Q: How does the starting antibody Fv sit on its target, a ferrous iron transporter FeoA-like domain-containing protein from Gammaproteobacteria?

Target: MRLAQCQNGQIAQITHLDGDVNMKMRLVNLGFHTNSVVELIMSRGNNLVVTVDGSRFALDKDIAELISVERLA

Starting design: VH: QVQLVQSGAEVKKPGASVKVSCKASGYTSTFSLFHWVRQAPGQGLEWMGNISLFNGNTKYAPRLQDRVTMTRDTSTSTVYMELSSLRSEDTAVYYCARNEHSSTGFAYWGQGTTVTVSS VL: DVVMTQSPLSLPVTLGQPASISCKSSQSPPDMMEVVDVNWFQQRPGQSPRRLIYEDSNRASGVPDRFSGSGSGTDFTLKISRVEAEDVGVYYCMQNLGNLWTFGQGTRLEIK

A: Every structure and binding outcome here is a computed prediction, not a measurement. Numbering runs sequentially along each chain; HC and LC mark heavy- and light-chain residues, and unmarked residues are the target's.

In CDR-L1, LC Met33 and LC Val35 form backbone hydrogen bonds with a target strand at Ala58 and Arg56. LC Asp31 makes a salt bridge with Arg26, while LC Asp37 and LC Glu55 pair with Arg56. The heavy chain covers Ile11, Val37 and Leu72.

Q: Does LC asparagine 99 to glycine reduce the binder's hold?

A: No, the predicted hold becomes firmer, and this mutant becomes the baseline. The CDR-L3 asparagine hydrogen-bonds to Ser55 and the Leu30 backbone, whereas glycine only grazes Ser55. LC Glu34 also leaves Leu30, and LC Asp37 stops packing against Arg56. These losses don't explain the gain.

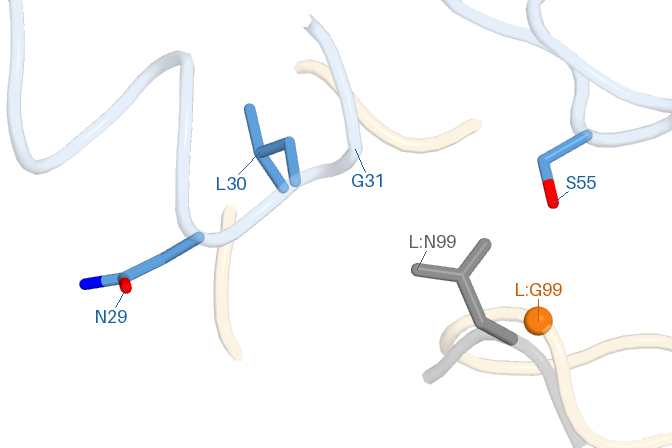
LC asparagine 99 (gray) to glycine (orange), with target residues including Leu30 and Ser55 in blue. These views use one predicted model apiece and draw its polar contacts as dashes; only those that persist from model to model count as bonds in the text.

Q: Does HC leucine 33 to histidine leave affinity intact?

A: No, predicted affinity drops. Both side chains rest against Asp53 from CDR-H1, and histidine adds a hydrogen bond to it. That bond may not compensate for losing leucine's shape.

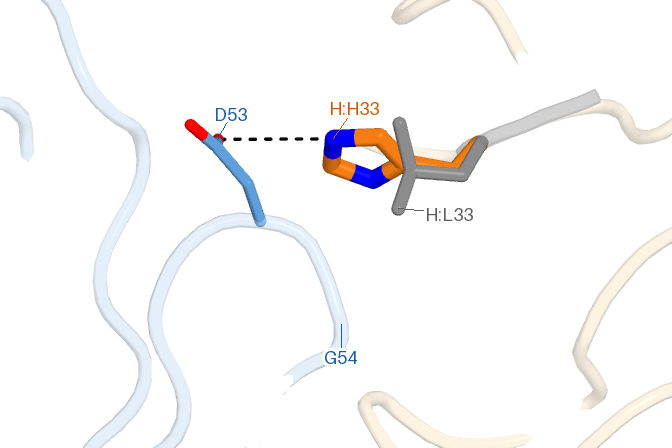
HC leucine 33 to histidine, beside Asp53 and Gly54.

Q: How does predicted affinity change with HC leucine 33 to serine, LC methionine 33 to asparagine and LC valine 35 to isoleucine?

A: It falls sharply. The baseline residues touch Asp53, the helical Leu30 and Ile63, and the Arg56 strand, but the mutant's placement is too uncertain to describe its contacts. Putting polar asparagine in methionine's greasy site is plausibly costly, though no substitution can be blamed alone.

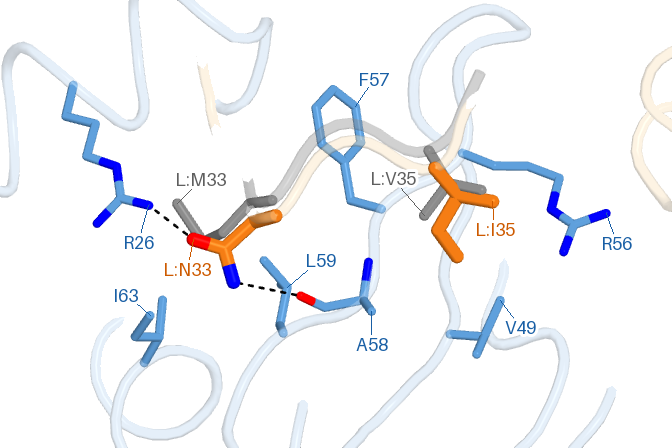
LC methionine 33 to asparagine and LC valine 35 to isoleucine, near Arg26, Phe57 and Ala58.

Q: Is combining HC threonine 104 to proline, HC glycine 105 to serine and LC asparagine 96 to glycine neutral for binding?

A: No, it is predicted to be detrimental. In CDR-H3, proline gives up threonine's contact with Arg56, and the new serine only brushes Gly54. In CDR-L3, glycine loses asparagine's hydrogen bonds to Ser55 and the Gly54 backbone. New bonds from HC Ser102 to Glu39 and Thr51 apparently fall short of compensating.

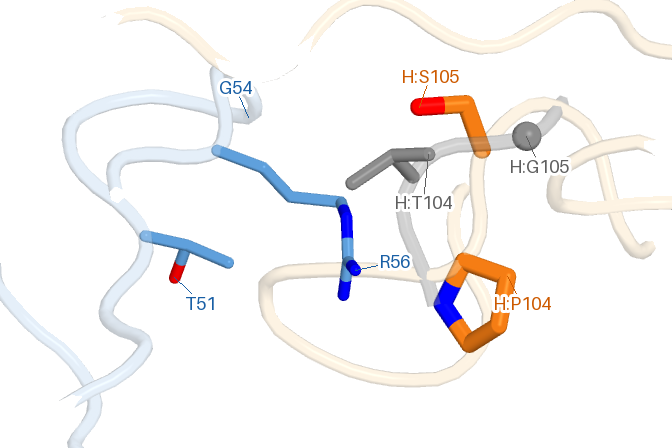
HC threonine 104 to proline and HC glycine 105 to serine, near Thr51, Gly54 and Arg56.

Q: Does HC phenylalanine 31 to tyrosine strengthen or weaken the complex?

A: Neither, by prediction, so the baseline stands. Either ring in this CDR-H1 position lies against Ile11 and Leu72, and the hydroxyl seems to add little.

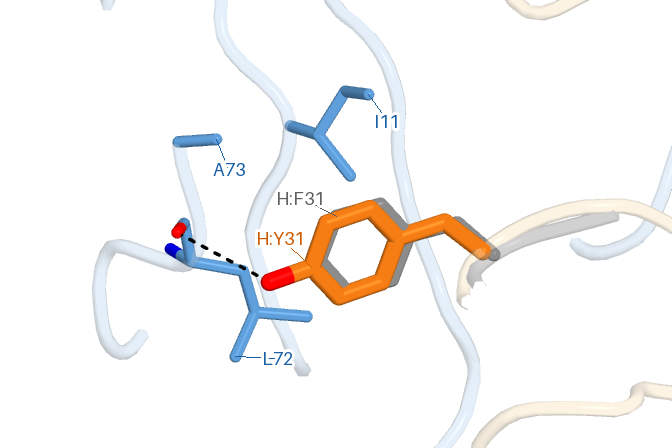
HC phenylalanine 31 to tyrosine, with Ile11, Leu72 and Ala73.

Q: Do HC phenylalanine 31 to methionine, HC asparagine 55 to glutamate and LC glycine 99 to tyrosine together make the binder stick better?

A: No, modelled binding stays roughly level, and none is kept. Methionine retains Ile11 but trades Leu72 for Val38 and Glu39. Glutamate loses asparagine's bond to the Asn35 backbone and meets Val37, close to the like-charged Asp53. Tyrosine bonds to the Leu30 backbone and packs against Leu30, Asp53, Ser55 and Phe57, while HC Phe54 leaves Gln13, Val37 and Leu72. Gains and losses may cancel.

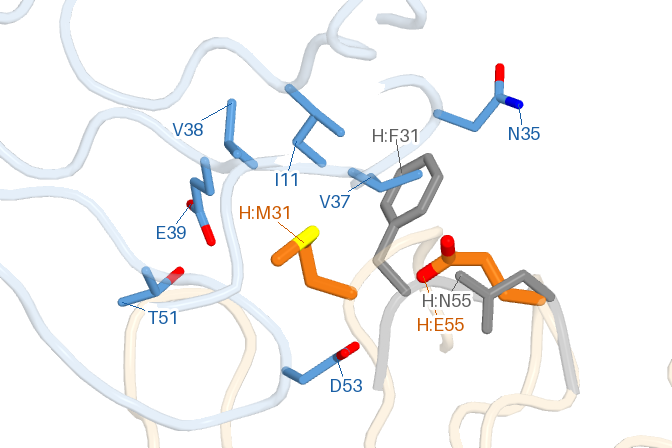
HC phenylalanine 31 to methionine and HC asparagine 55 to glutamate, near Ile11, Val37 and Asp53, with the old binder overlaid on the new pose.

Q: Does HC histidine 101 to leucine loosen the hold?

A: No, the predicted hold is essentially unaffected, and histidine stays. Both reach Ile11 from CDR-H3, suggesting that this contact doesn't need a polar ring.

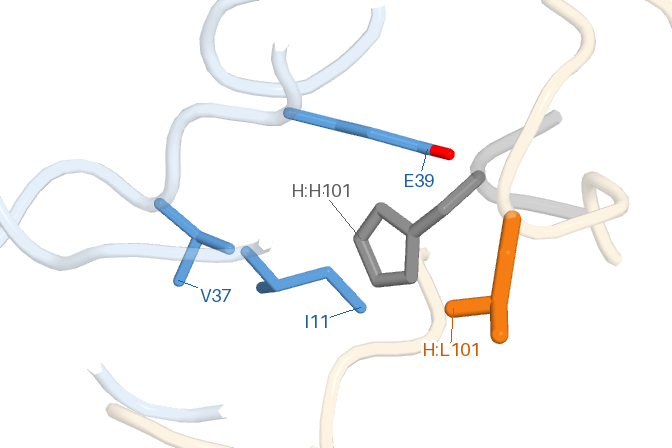
HC histidine 101 to leucine, with Ile11, Val37 and Glu39.

Q: Is affinity intact after LC tryptophan 101 to threonine?

A: No, computed affinity drops steeply. The CDR-L3 tryptophan lies against Gly54, while threonine makes no lasting target contact, although LC Glu34 regains Leu30. Glycine leaves its backbone exposed, and a broad, flat ring probably covers it well.

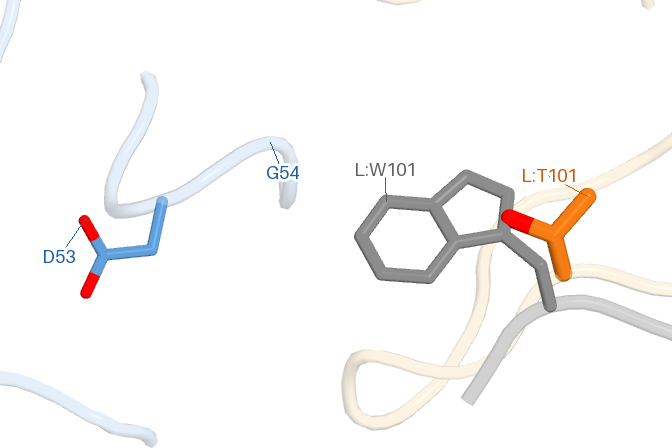
LC tryptophan 101 to threonine, beside Asp53 and Gly54.

Q: Describe the change in predicted affinity from LC methionine 33 to tyrosine.

A: It falls. Tyrosine keeps the Ala58 backbone bond and the same neighbors, Arg26, Leu30, Leu59 and Ile63, so the contacts alone give no reason. Flexible methionine may fit this largely hydrophobic site better than a rigid ring.

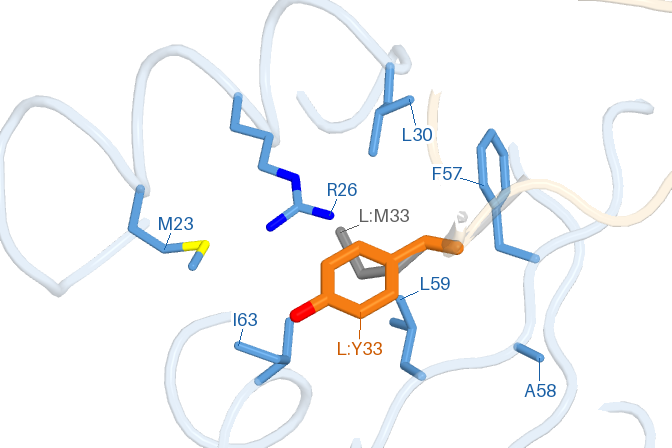
LC methionine 33 to tyrosine, among Arg26, Leu30, Leu59 and Ile63.

Q: Is LC proline 29 to serine a neutral change?

A: Yes, it is predicted to be about neutral, and proline remains. Neither residue engages the target steadily from this part of CDR-L1.

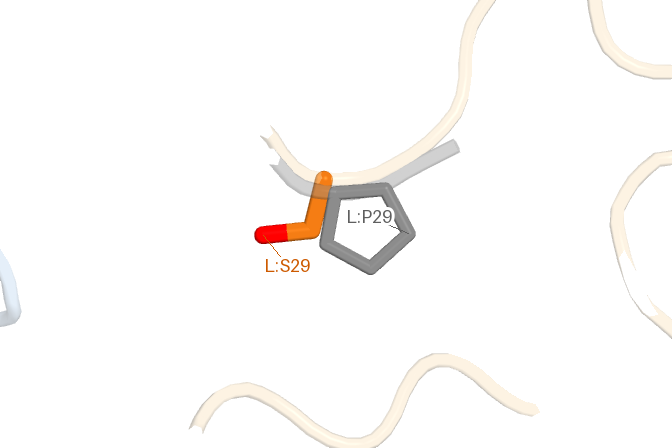
LC proline 29 to serine, with no target residue close enough to show.

Q: Is the complex stronger or weaker with HC leucine 33 to isoleucine?

A: Weaker, as modelled. Isoleucine still touches Asp53, but HC Phe54 loses Gln13, and hydrogen bonds vanish from the HC Ser102 backbone to Glu39 and from LC Asn96 to Gly54. Branching nearer the backbone may nudge the surrounding loops.

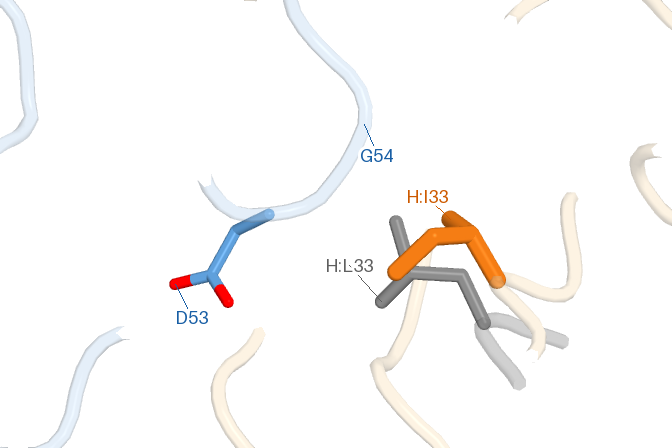
HC leucine 33 to isoleucine, beside Asp53 and Gly54.

Q: Does LC valine 35 to isoleucine alone make the binder stick better?

A: Yes, it improves predicted binding and joins LC Gly99 in the baseline. Isoleucine preserves the Arg56 backbone bond and the packing along Arg56, Phe57 and Ala58, and also reaches Val49, probably filling spare hydrophobic space. This suggests that the earlier triple mutant containing it suffers from its other substitutions.

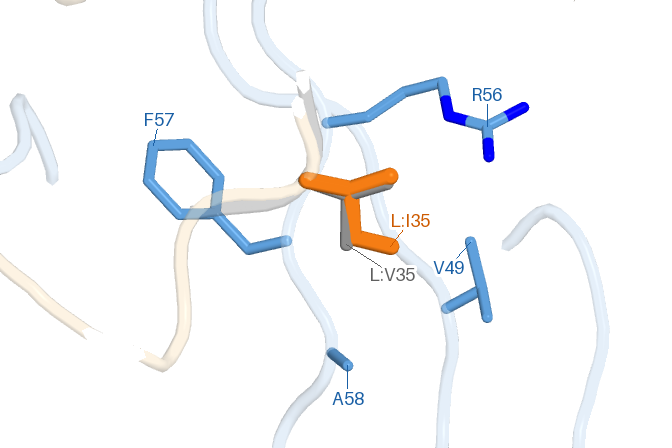
LC valine 35 to isoleucine, with Val49, Arg56, Phe57 and Ala58.

Q: On this baseline, does HC phenylalanine 31 to tyrosine reduce the hold?

A: No, the expected hold barely changes, and phenylalanine stays. Tyrosine keeps Ile11 and Leu72 but loses Ala73, apparently a minor contact.

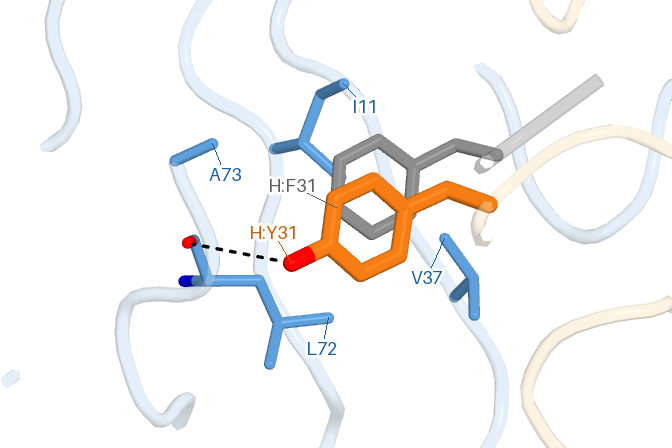
HC phenylalanine 31 to tyrosine, near Ile11, Val37, Leu72 and Ala73.

Q: Do HC leucine 33 to valine, LC isoleucine 35 to leucine and LC glutamate 55 to leucine together leave affinity intact?

A: No, predicted affinity drops a long way. LC Leu35 loses the backbone bond and packing with Arg56, and LC Leu55 in CDR-L2 touches that arginine without a salt bridge. LC Asn96 loses its hydrogen bonds, and LC Asp31 leaves Leu30. Meanwhile HC Val33 sits more closely against Asp53 and Gly54, and the heavy chain gains hydrogen bonds to Asp53 and Arg56. The light-chain losses seem to dominate, but no single cause is isolated.

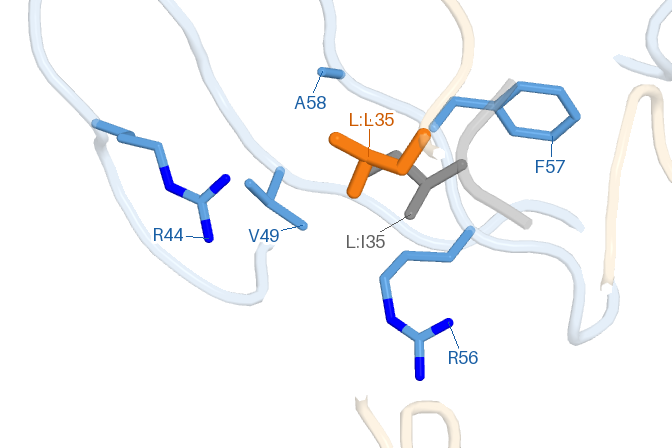
LC isoleucine 35 to leucine, with Val49, Arg56, Phe57 and Ala58.

Q: What happens to predicted affinity with HC threonine 30 to isoleucine?

A: It holds steady, and the baseline is unchanged. Neither CDR-H1 side chain has a consistent target partner.

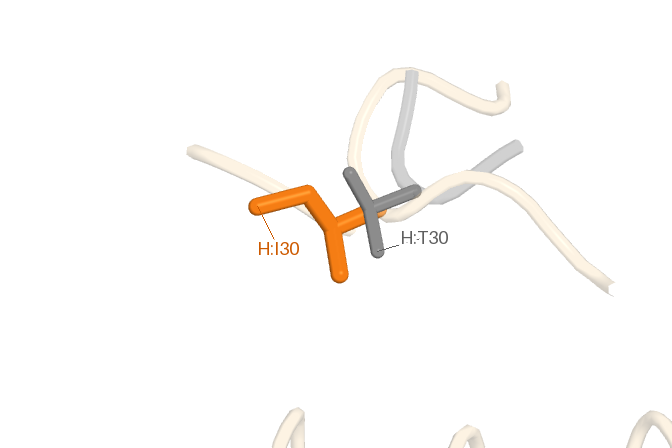
HC threonine 30 to isoleucine, with no target residue near enough to draw.

Q: Are HC phenylalanine 31 to tyrosine, LC methionine 32 to proline and LC glutamate 55 to glutamine neutral together?

A: No, they are predicted to be beneficial, and all enter the baseline. Tyrosine trades Ala73 contact for a hydrogen bond to the Leu72 backbone. Proline skims Arg26, where methionine has no stable contact, and might stiffen CDR-L1. Glutamine stays against Arg56 without the salt bridge, and LC Asp37 packs there again. Tyrosine alone is neutral, so the gain likely involves the light-chain substitutions.

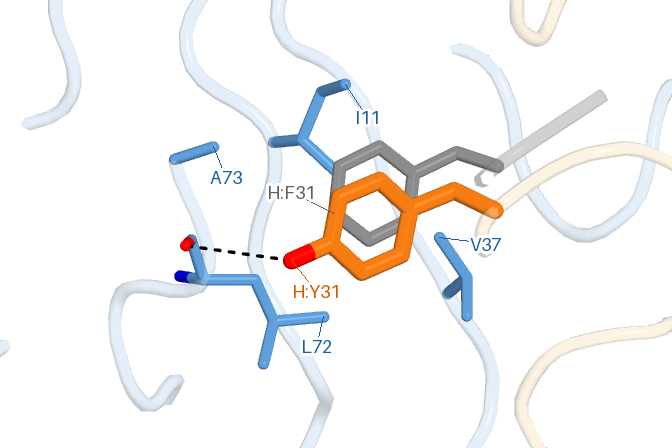
HC phenylalanine 31 to tyrosine, with Ile11, Val37, Leu72 and Ala73.

Q: Does LC asparagine 96 to tyrosine strengthen or weaken the complex?

A: It greatly weakens the modelled complex. Tyrosine leans on Ser55 but loses the hydrogen bonds to it and the Gly54 backbone, and LC Asp37 loses its Arg56 packing. New contacts elsewhere, including a salt bridge from HC Lys59 to Asp53, don't rescue it. A compact polar side chain seems to suit this spot.

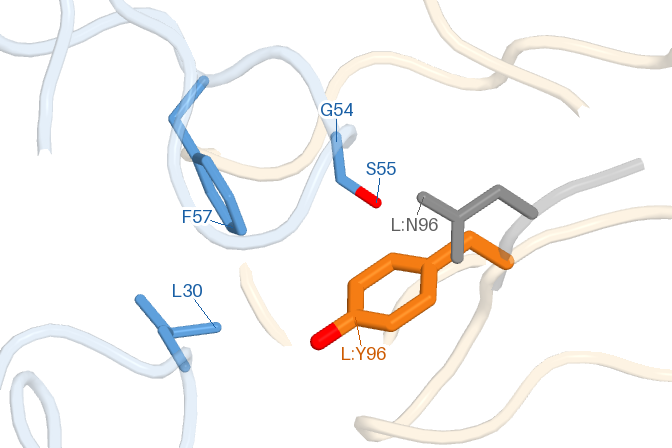
LC asparagine 96 to tyrosine, near Leu30, Gly54, Ser55 and Phe57.

Q: Does returning HC tyrosine 31 to phenylalanine make the binder stick better?

A: No, predicted binding stays about where it is, so tyrosine remains. Phenylalanine keeps Ile11 and Leu72, regains Ala73 and loses the backbone bond, which therefore seems to matter little.

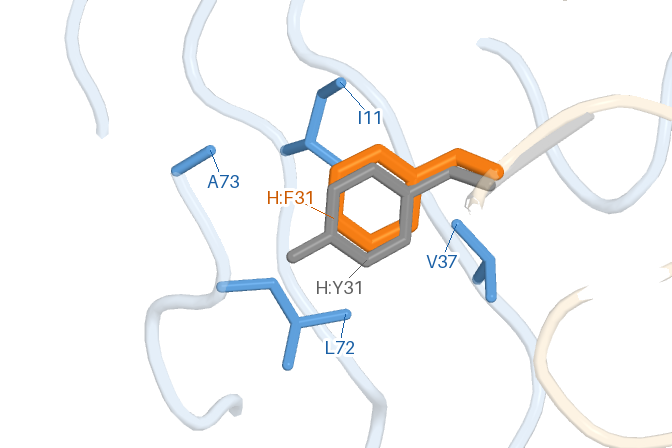
HC tyrosine 31 to phenylalanine, near Ile11, Leu72 and Ala73.

Q: Which design is best overall?

A: The one carrying HC Tyr31, LC Pro32, LC Ile35, LC Gln55 and LC Gly99. It is predicted to bind far better than the start, with a confidently modelled interface.

Its sequence: VH: QVQLVQSGAEVKKPGASVKVSCKASGYTSTYSLFHWVRQAPGQGLEWMGNISLFNGNTKYAPRLQDRVTMTRDTSTSTVYMELSSLRSEDTAVYYCARNEHSSTGFAYWGQGTTVTVSS VL: DVVMTQSPLSLPVTLGQPASISCKSSQSPPDPMEIVDVNWFQQRPGQSPRRLIYQDSNRASGVPDRFSGSGSGTDFTLKISRVEAEDVGVYYCMQNLGGLWTFGQGTRLEIK

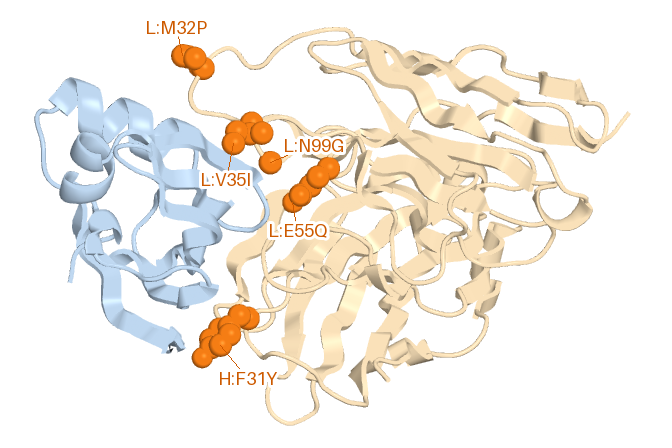
The whole final complex, target pale blue and binder pale orange, with side chains that differ from the start as orange spheres.

Q: What does this target want from a binder?

A: The predictions favor a light chain fitted along Gly54 to Ala58, with its backbone hydrogen bonds preserved. That means flexible, hydrophobic methionine at LC 33, isoleucine reaching Val49 at LC 35, hydrogen-bonding asparagine at LC 96 and broad tryptophan at LC 101. Glycine is preferred to asparagine at LC 99. LC Asp31 and LC Asp37 supply charge for Arg26 and Arg56, while LC 55 can be neutral glutamine, at least alongside LC Pro32.

On the heavy chain, they favor leucine at HC 33 and accept either phenylalanine or tyrosine at HC 31, which covers the Ile11, Val37 and Leu72 patch together with HC Phe54. They disfavor tyrosine at LC 33 or LC 96, shrinking LC Trp101, and reshaping HC Leu33, even for an extra hydrogen bond.